# Mutating an antibody against anaerobic ribonucleoside-triphosphate reductase

The target is anaerobic ribonucleoside-triphosphate reductase from Clostridiaceae, possibly a single domain of it.

Target sequence: MKIIKRSGNIESFNLEKIRTSLENCANDVNVTLTEGDIKTILSDILSTLEKTRKDASPTSVYEIRGLIYTILINHKFETLCKAYMFEE

Starting antibody Fv, numbered sequentially along each chain: VH: EVKLLESGGGLVKPGGSLKLSCTASGIIIAYKRMSWVRQIPEKRLEWVASIDVQGQAEYPDSVAGRFTISRDNVRNILYLQMSSLRSEDTALYYCARLNLPSYWGQGTLVTVSS VL: DIVMTQAAFSNPVTLGTSASISCRSTKSLQKYDGYNQLYWYLQKPGQSPQLLIYQASHLYSGVPNRFSSSGSGTDFTLRISRVEAEDVGVYYCAQGLEIPRTFGGGTKLEIK

The predicted pose of the binder on its target:
């Protein structure tokens, strides 16, 4: 699966980059993410992408950030969500 | 482009005080854990302070009680207030983001000498 | 505190050949997620440190792929497969597992 970046460049989609970003943001705000929390968040991203497309169509950084927002809010990680969304 | 620029270093006598500043651009420090790291020239690096997004600070025992990290989120400036300075505090002081993405300033020299 | 140990000098290397730099910690750096919280930095002459490797094996953005890192737990090695003149400097390992964050003493890379 590919991802369209803000620049318009297309790269391979890499869940490990999302994991790293979440862990760094959690450390920034002193929030504990368990292994289970991270696995659930990543699984929810993938299942949502599969439901919204039938093939290996690219995702985008905007779609991923919107999914992360929704997932973090649903799991009550409001402080982490704020930190993740204001990255840049 | 992210830039971290330290200032406020200089010569100070033992027991004195000094306040370092780090002006940040291209990064909003209000949403990042930020740190100060010092280095005796051509010697080891030593972490000396971090501040998280909620304002909670952490220090090693070597400087605890003498150094205070703080920031001005409106002006995007990180500070290190140093008090009760000792000769072993002589070093080049870096403003740094140690988490990813990684950024380091160029350092400001603090010399503690009688 | 976690102590990070490096030799102060590498064996001098010829340009275009490989170099290896070792780092050892007094405690396993492996986190619950399997990732080792080890970082490699290069400090070129007159410059601030720059990150090369994070989590023991991941190449930081913009770093040439001739840099790599291996190891787990307490023993780690940075490898440079084709040393170039701009690789001269001091290489530091650092741990990100515990407070205080601690650095190795640095290993100076020398060219024959």
């Amino acid at each position: 699966m590919k991802i369209i970046k803000r620049s318009g460049n297309i790269e391979s989609f890499n869940l490990e980059k999302i994991r790293t970003s979440l862990e760094n943001c959690a450390n920034d705000v002193n929030v504990t993410l368990t292994e289970g929390d991270i696995k659930t968040i990543l699984s929810d991203i993938l299942s949502t992408l599969e439901k919204t497309r039938k093939d290996a169509s690219p995702t985008s950084v905007y779609e991923i950030r919107g999914l992360i927002y929704t997932i973090l809010i649903n799991h009550k990680f409001e402080t982490l969500c704020k930190a993740y969304m204001f990255e840049e | 482009e992210v830039k971290l620029l330290e200032s406020g270093g200089g010569l100070v006598k033992p027991g004195g005080s000094l306040k370092l500043s780090c002006t940040a651009s291209g990064i909003i420090i209000a949403y990042k854990r930020m740190s100060w790291v010092r280095q005796i020239p051509e010697k080891r690096l030593e972490w000396v302070a971090s501040i998280d997004v909620q304002g909670q600070a952490e220090y090693p025992d070597s400087v605890a009680g003498r150094f205070t990290i703080s920031r001005d989120n409106v002006r995007n400036i990180l500070y290190l207030q140093m008090s009760s300075l000792r000769s072993e505090d002589t070093a080049l002081y870096y403003c740094a983001r140690l988490n990813l993405p990684s950024y380091w300033g160029q350092g400001t020299l603090v010399t503690v000498s009688s | 505190d976690i102590v990070m140990t490096q030799a102060a000098f590498s064996n001098p290397v010829t340009l275009g050949t490989s170099a290896s730099i070792s780092c050892r910690s007094t405690k396993s750096l492996q986190k619950y997620d399997g990732y080792n919280q080890l970082y490699w930095y290069l400090q070129k002459p007159g410059q601030s440190p720059q990150l090369l490797i994070y989590q023991a094996s991941h190449l930081y953005s913009g770093v040439p792929n001739r840099f790599s890192s291996s190891g787990s737990g307490t023993d780690f090695t940075l490898r440079i497969s084709r040393v170039e003149a701009e690789d001269v400097g001091v290489y530091y390992c650092a741990q990100g597992l515990e407070i205080p964050r601690t650095f190795g003493g640095g290993t100076k890379l020398e060219i024959k």

All structures and binding effects here are computed rather than measured, so they may be mistaken.

## Step 1: What do heavy-chain Y31L and light-chain Y35F do?

Prediction: The variant is predicted to bind worse than the starting design, which remains the baseline.

Heavy-chain Y31 rests against target F86, while light-chain Y35 hydrogen-bonds to target E16 and leans on R19. Leucine gives up the aromatic ring, and phenylalanine lacks the hydroxyl. Either loss could matter, but the variant cannot be placed reliably on the target.

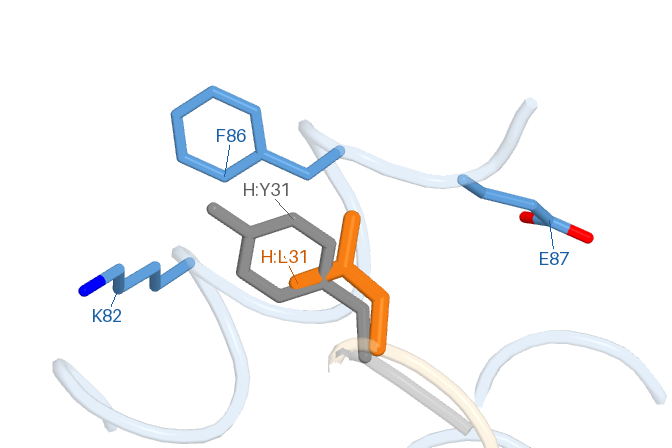
Heavy-chain Y31L overlaid on the baseline pose, with the old side chain gray, the new one orange, and target K82, F86 and E87 blue. Each close-up shows one of several predicted models, with close polar atoms joined by dashes; the description keeps to bonds found in a majority of the models.

## Step 2: How does heavy-chain K32Y/N99S fare?

Prediction: This pair is expected to hurt badly.

Heavy-chain K32 only grazes the target, but N99 hydrogen-bonds to target N27 and D28. Serine may be too short to reach both, though the variant's pose is too uncertain to blame either mutation.

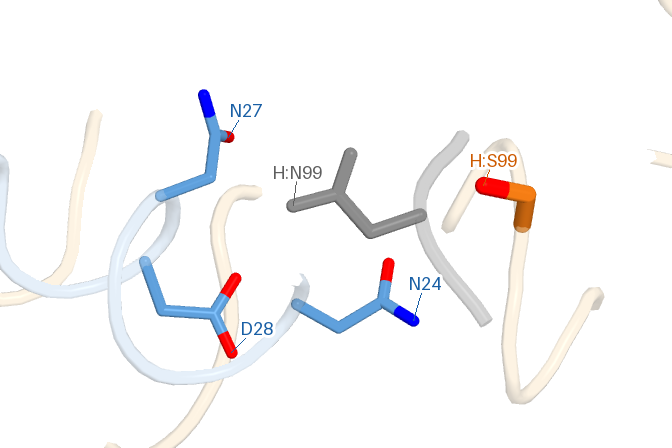
Heavy-chain N99S overlaid on the baseline pose, beside target N24, N27 and D28.

## Step 3: What happens with heavy-chain D52A?

Prediction: The design is predicted to bind far better and becomes the baseline.

Both aspartate and alanine merely brush target D28 and N30. The gains appear elsewhere: heavy-chain R33 hydrogen-bonds to target N30, heavy-chain I28 meets target F86, and light-chain Y35 settles against target E16. Removing a negative charge near target D28, and some bulk with it, plausibly lets the surfaces fit more closely.

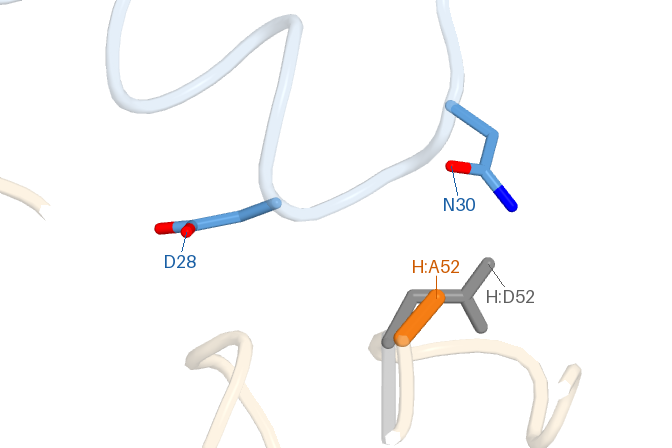
Heavy-chain D52A beside target D28 and N30.

## Step 4: What about heavy-chain A52P/N99D?

Prediction: Together they are expected to hurt.

Proline presses against target N30. Heavy-chain D99 keeps the hydrogen bond to target N27 but trades the one to D28 for a likely charge repulsion. Heavy-chain R33 also loses a bond to target N27, and the packing gained in step 3 disappears.

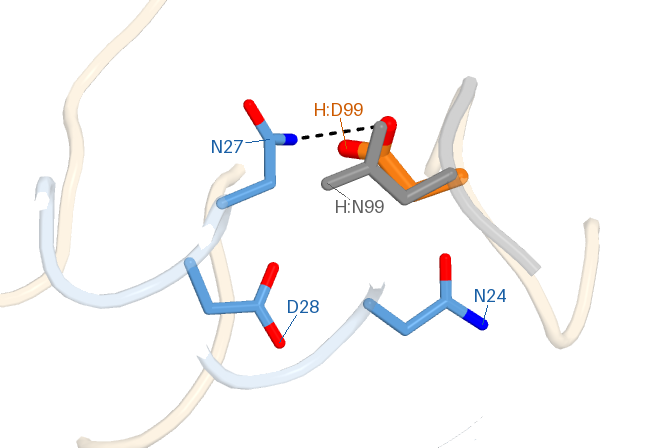
Heavy-chain N99D among target N24, N27 and D28.

## Step 5: Does light-chain D33S/S57K change anything?

Prediction: This variant is predicted to bind better, and both mutations join the baseline.

Light-chain D33 has a salt bridge to target R19 but also sits near the negative E23. Serine gives up both, just skimming target E35, while light-chain K57 finds no lasting contact. Heavy-chain K32 gains a salt bridge to target E87 and light-chain Y32 reaches target I38, although heavy-chain I28 leaves target F86. Relief of repulsion is a reasonable guess, but neither mutation is tested alone.

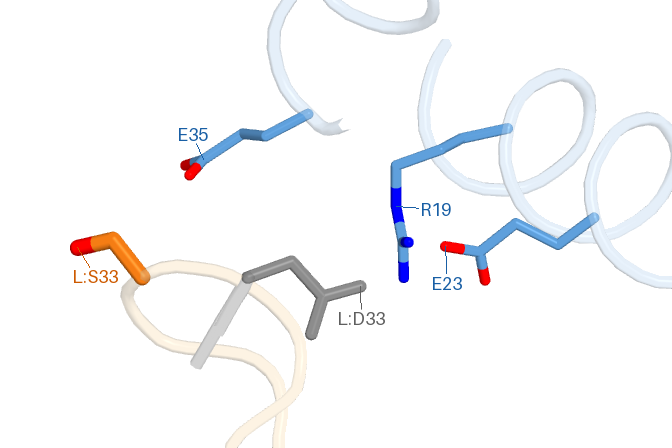
Light-chain D33S near target R19, E23 and E35.

## Step 6: How do heavy-chain V53I and light-chain S33G compare with the baseline?

Prediction: The result is predicted to bind far worse.

Heavy-chain V53 nestles against target D28 and V29, with a backbone hydrogen bond to D28. Isoleucine keeps that bond but loses the D28 packing, perhaps because it is larger. Glycine grazes target E35 as serine does, yet may loosen its loop, since light-chain Y32 lets go of target I38.

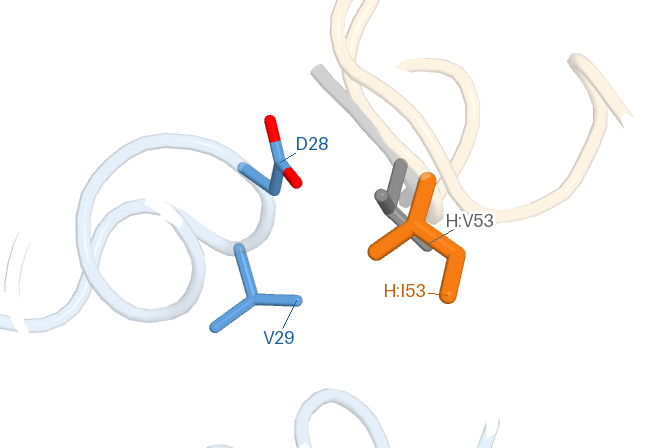
Heavy-chain V53I beside target D28 and V29.

## Step 7: What does heavy-chain Y31H do?

Prediction: It is predicted to bind about as well, so the baseline keeps tyrosine.

Histidine lies against target F86 just as tyrosine does, suggesting that another flat ring can do the same job.

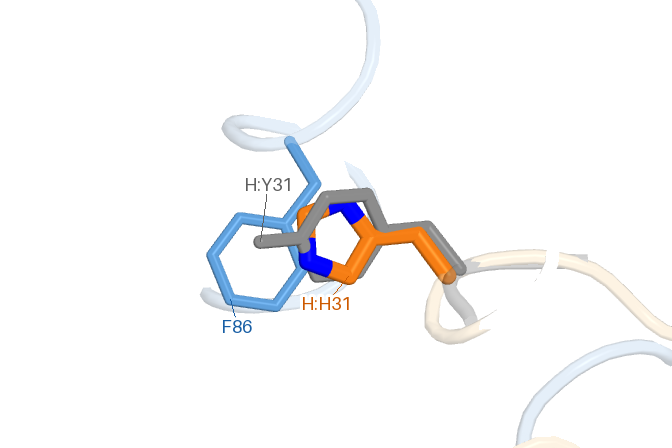
Heavy-chain Y31H next to target F86.

## Step 8: Where does heavy-chain I28T/S102Q lead?

Prediction: The pair is expected to help and is carried forward.

Heavy-chain I28 has no stable contact in the baseline. Threonine touches target F86 and hydrogen-bonds to E88 through both backbone and hydroxyl, while heavy-chain K32 loses its salt bridge to target E87. Heavy-chain position 102 has no lasting contact before or after, making threonine the likelier contributor.

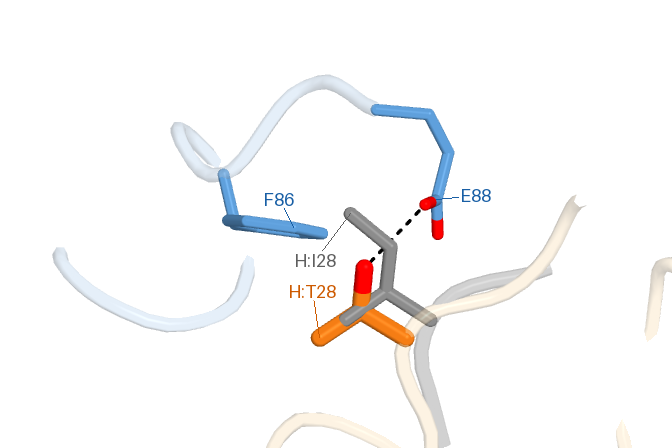
Heavy-chain I28T with target F86 and E88.

## Step 9: What comes of light-chain Y32D/Y35R?

Prediction: Binding is expected to be roughly unchanged, and the baseline stands.

Aspartate forfeits light-chain Y32's hydrogen bond to the target L33 backbone and its packing against E35 and I38. Arginine replaces light-chain Y35's hydrogen bonds with a salt bridge to target E16, but lies near the positive R19. That bridge, plus new packing between light-chain S33 and target E35, may offset the losses.

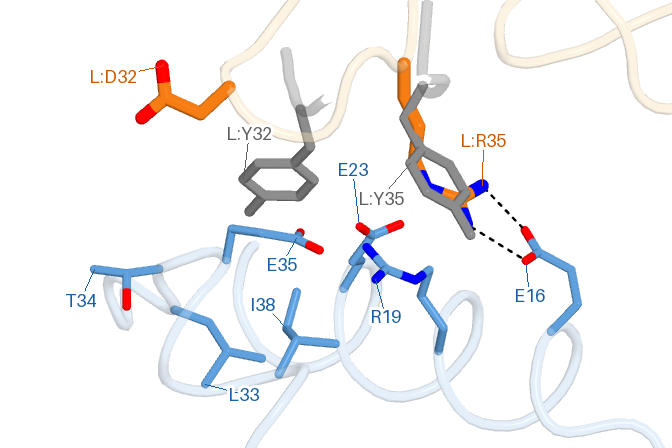
Light-chain Y32D/Y35R with target residues including E16, R19, L33, E35 and I38.

## Step 10: How does heavy-chain T28P fare?

Prediction: Proline is expected to hurt.

It has neither a hydroxyl nor a backbone NH, and the contacts with target E88 and F86 vanish. New hydrogen bonds from light-chain Y32 to target R19 and E23 apparently do not compensate. This single mutation supports threonine's role in step 8.

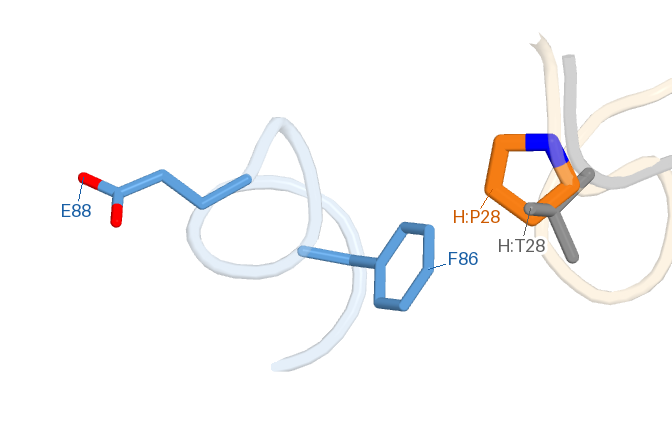
Heavy-chain T28P near target F86 and E88.

## Step 11: What happens with heavy-chain Y31L/A52E?

Prediction: This design is predicted to bind much worse.

Leucine still meets target F86. Glutamate presses on target N30, while heavy-chain R33 loses its bond to that residue and heavy-chain Q54 stops packing against target V29. A long acidic side chain near target D28 may undo the benefit of step 3, though leucine could share the blame.

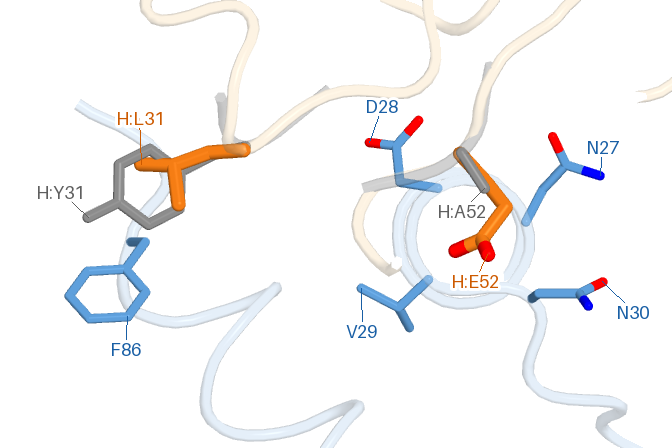
Heavy-chain Y31L/A52E with target N27, D28, V29, N30 and F86.

## Step 12: What about heavy-chain I27G with light-chain Y35I?

Prediction: The combination is expected to hurt.

Light-chain I35 touches target E16 but cannot make tyrosine's hydrogen bonds to E16 and R19. Glycine drops a faint contact with target E88, and neighboring heavy-chain T28 loses its bonds there, possibly through added flexibility. New links from light-chain Q55 to target T20 and light-chain K57 to target E16 seem insufficient.

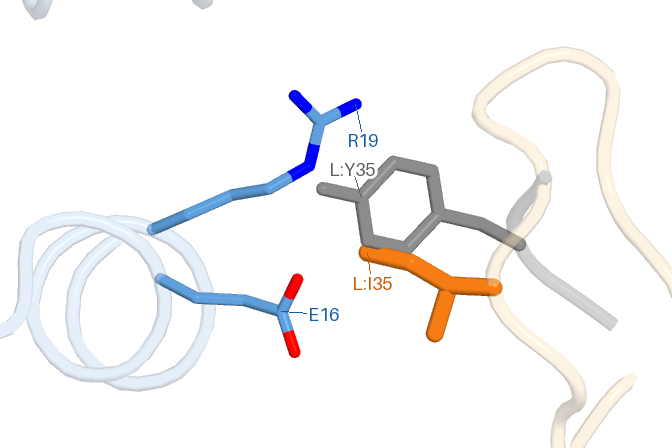
Light-chain Y35I beside target E16 and R19.

## Step 13: What does heavy-chain V53F/L100T do?

Prediction: It is predicted to bind far worse.

Both positions keep their backbone hydrogen bonds, but phenylalanine loses valine's packing against target D28, and threonine loses leucine's against target N24. Heavy-chain Q54 also releases target V29. One side chain may be too bulky and the other too short.

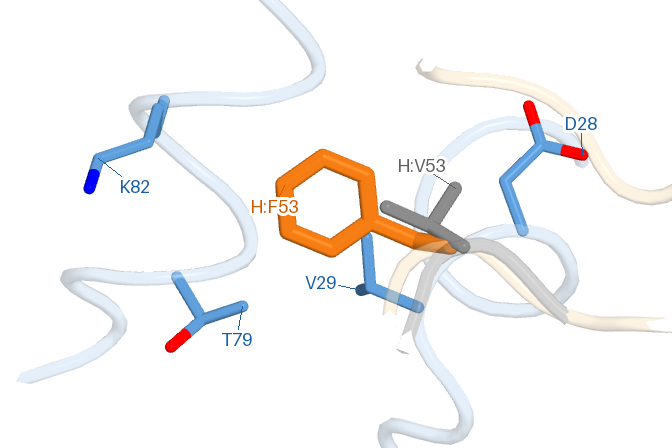
Heavy-chain V53F among target D28, V29, T79 and K82.

## Step 14: How do heavy-chain A52H and light-chain Y35I fare?

Prediction: These mutations are expected to hurt severely.

Histidine leans on target N30 and hydrogen-bonds to the N27 backbone, apparently displacing heavy-chain R33, which loses its bonds to both. Meanwhile, light-chain I35 only skims target E16 and R19, so both chains give up contacts.

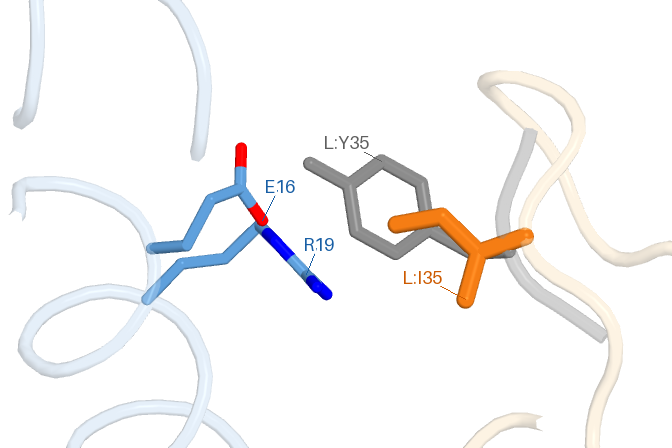
Light-chain Y35I with target E16 and R19.

## Step 15: What comes of heavy-chain Y31I/A52E?

Prediction: The variant is predicted to bind far worse.

Isoleucine keeps contact with target F86, and glutamate again pushes against target N30. The pose shifts, and heavy-chain T28 loses target F86 and E88. Glutamate is the shared suspect with step 11, but both steps also remove the ring of heavy-chain Y31.

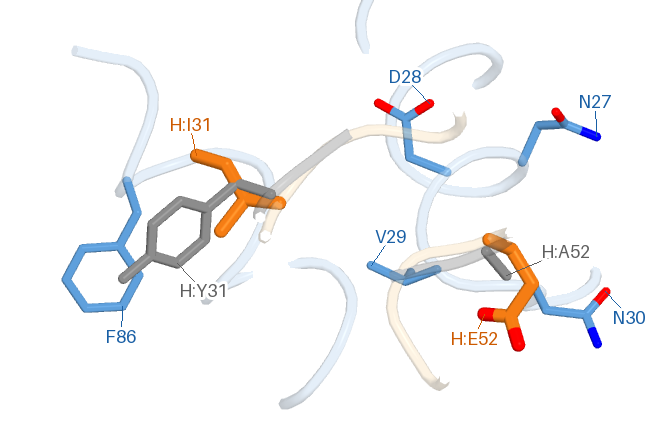
Heavy-chain Y31I/A52E with target N27, D28, V29, N30 and F86.

## The resulting design

The best design is the baseline from step 8, carrying heavy-chain I28T/D52A/S102Q and light-chain D33S/S57K. It is predicted to bind far better than the start, with a confidently modelled interface.

Final sequence: VH: EVKLLESGGGLVKPGGSLKLSCTASGITIAYKRMSWVRQIPEKRLEWVASIAVQGQAEYPDSVAGRFTISRDNVRNILYLQMSSLRSEDTALYYCARLNLPQYWGQGTLVTVSS VL: DIVMTQAAFSNPVTLGTSASISCRSTKSLQKYSGYNQLYWYLQKPGQSPQLLIYQAKHLYSGVPNRFSSSGSGTDFTLRISRVEAEDVGVYYCAQGLEIPRTFGGGTKLEIK

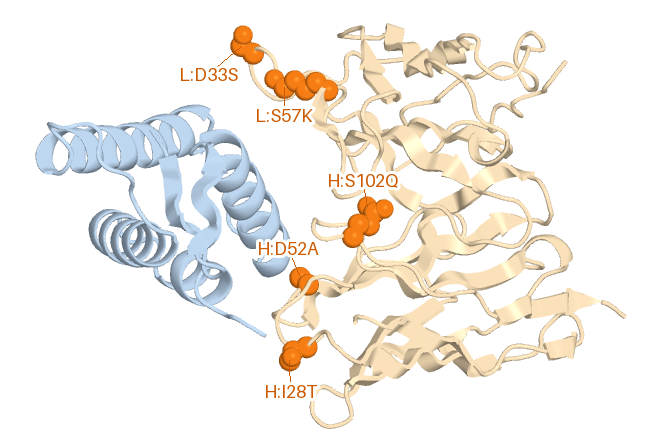
The final complex, with the target pale blue, the antibody pale orange and the mutated side chains as orange spheres.

## What this target wants

The predictions favor a heavy chain that grips target N24 and N27 through N30. Heavy-chain R33 and N99 supply hydrogen bonds, R97 supplies a salt bridge to target D28, and V53, Q54 and L100 combine packing with bonds involving the backbone. Heavy-chain position 52 does best with small, neutral alanine, the clearest single gain.

Near target F86 and E88, the favored heavy-chain residues are threonine at 28 and a ring, tyrosine or histidine, at 31. On the light chain, Y32 covers target L33, E35 and I38, and Y35 bonds to target E16 and R19, although Y32D/Y35R does about as well. Neutral serine at light-chain 33 is favored together with K57.

The predictions argue against heavy-chain proline at 28. Less certainly, since these mutations come in pairs, they also disfavor an acid at heavy-chain 99, extra bulk at heavy-chain 52 or 53, glycine at heavy-chain 27 or light-chain 33, and a purely hydrophobic side chain at light-chain 35.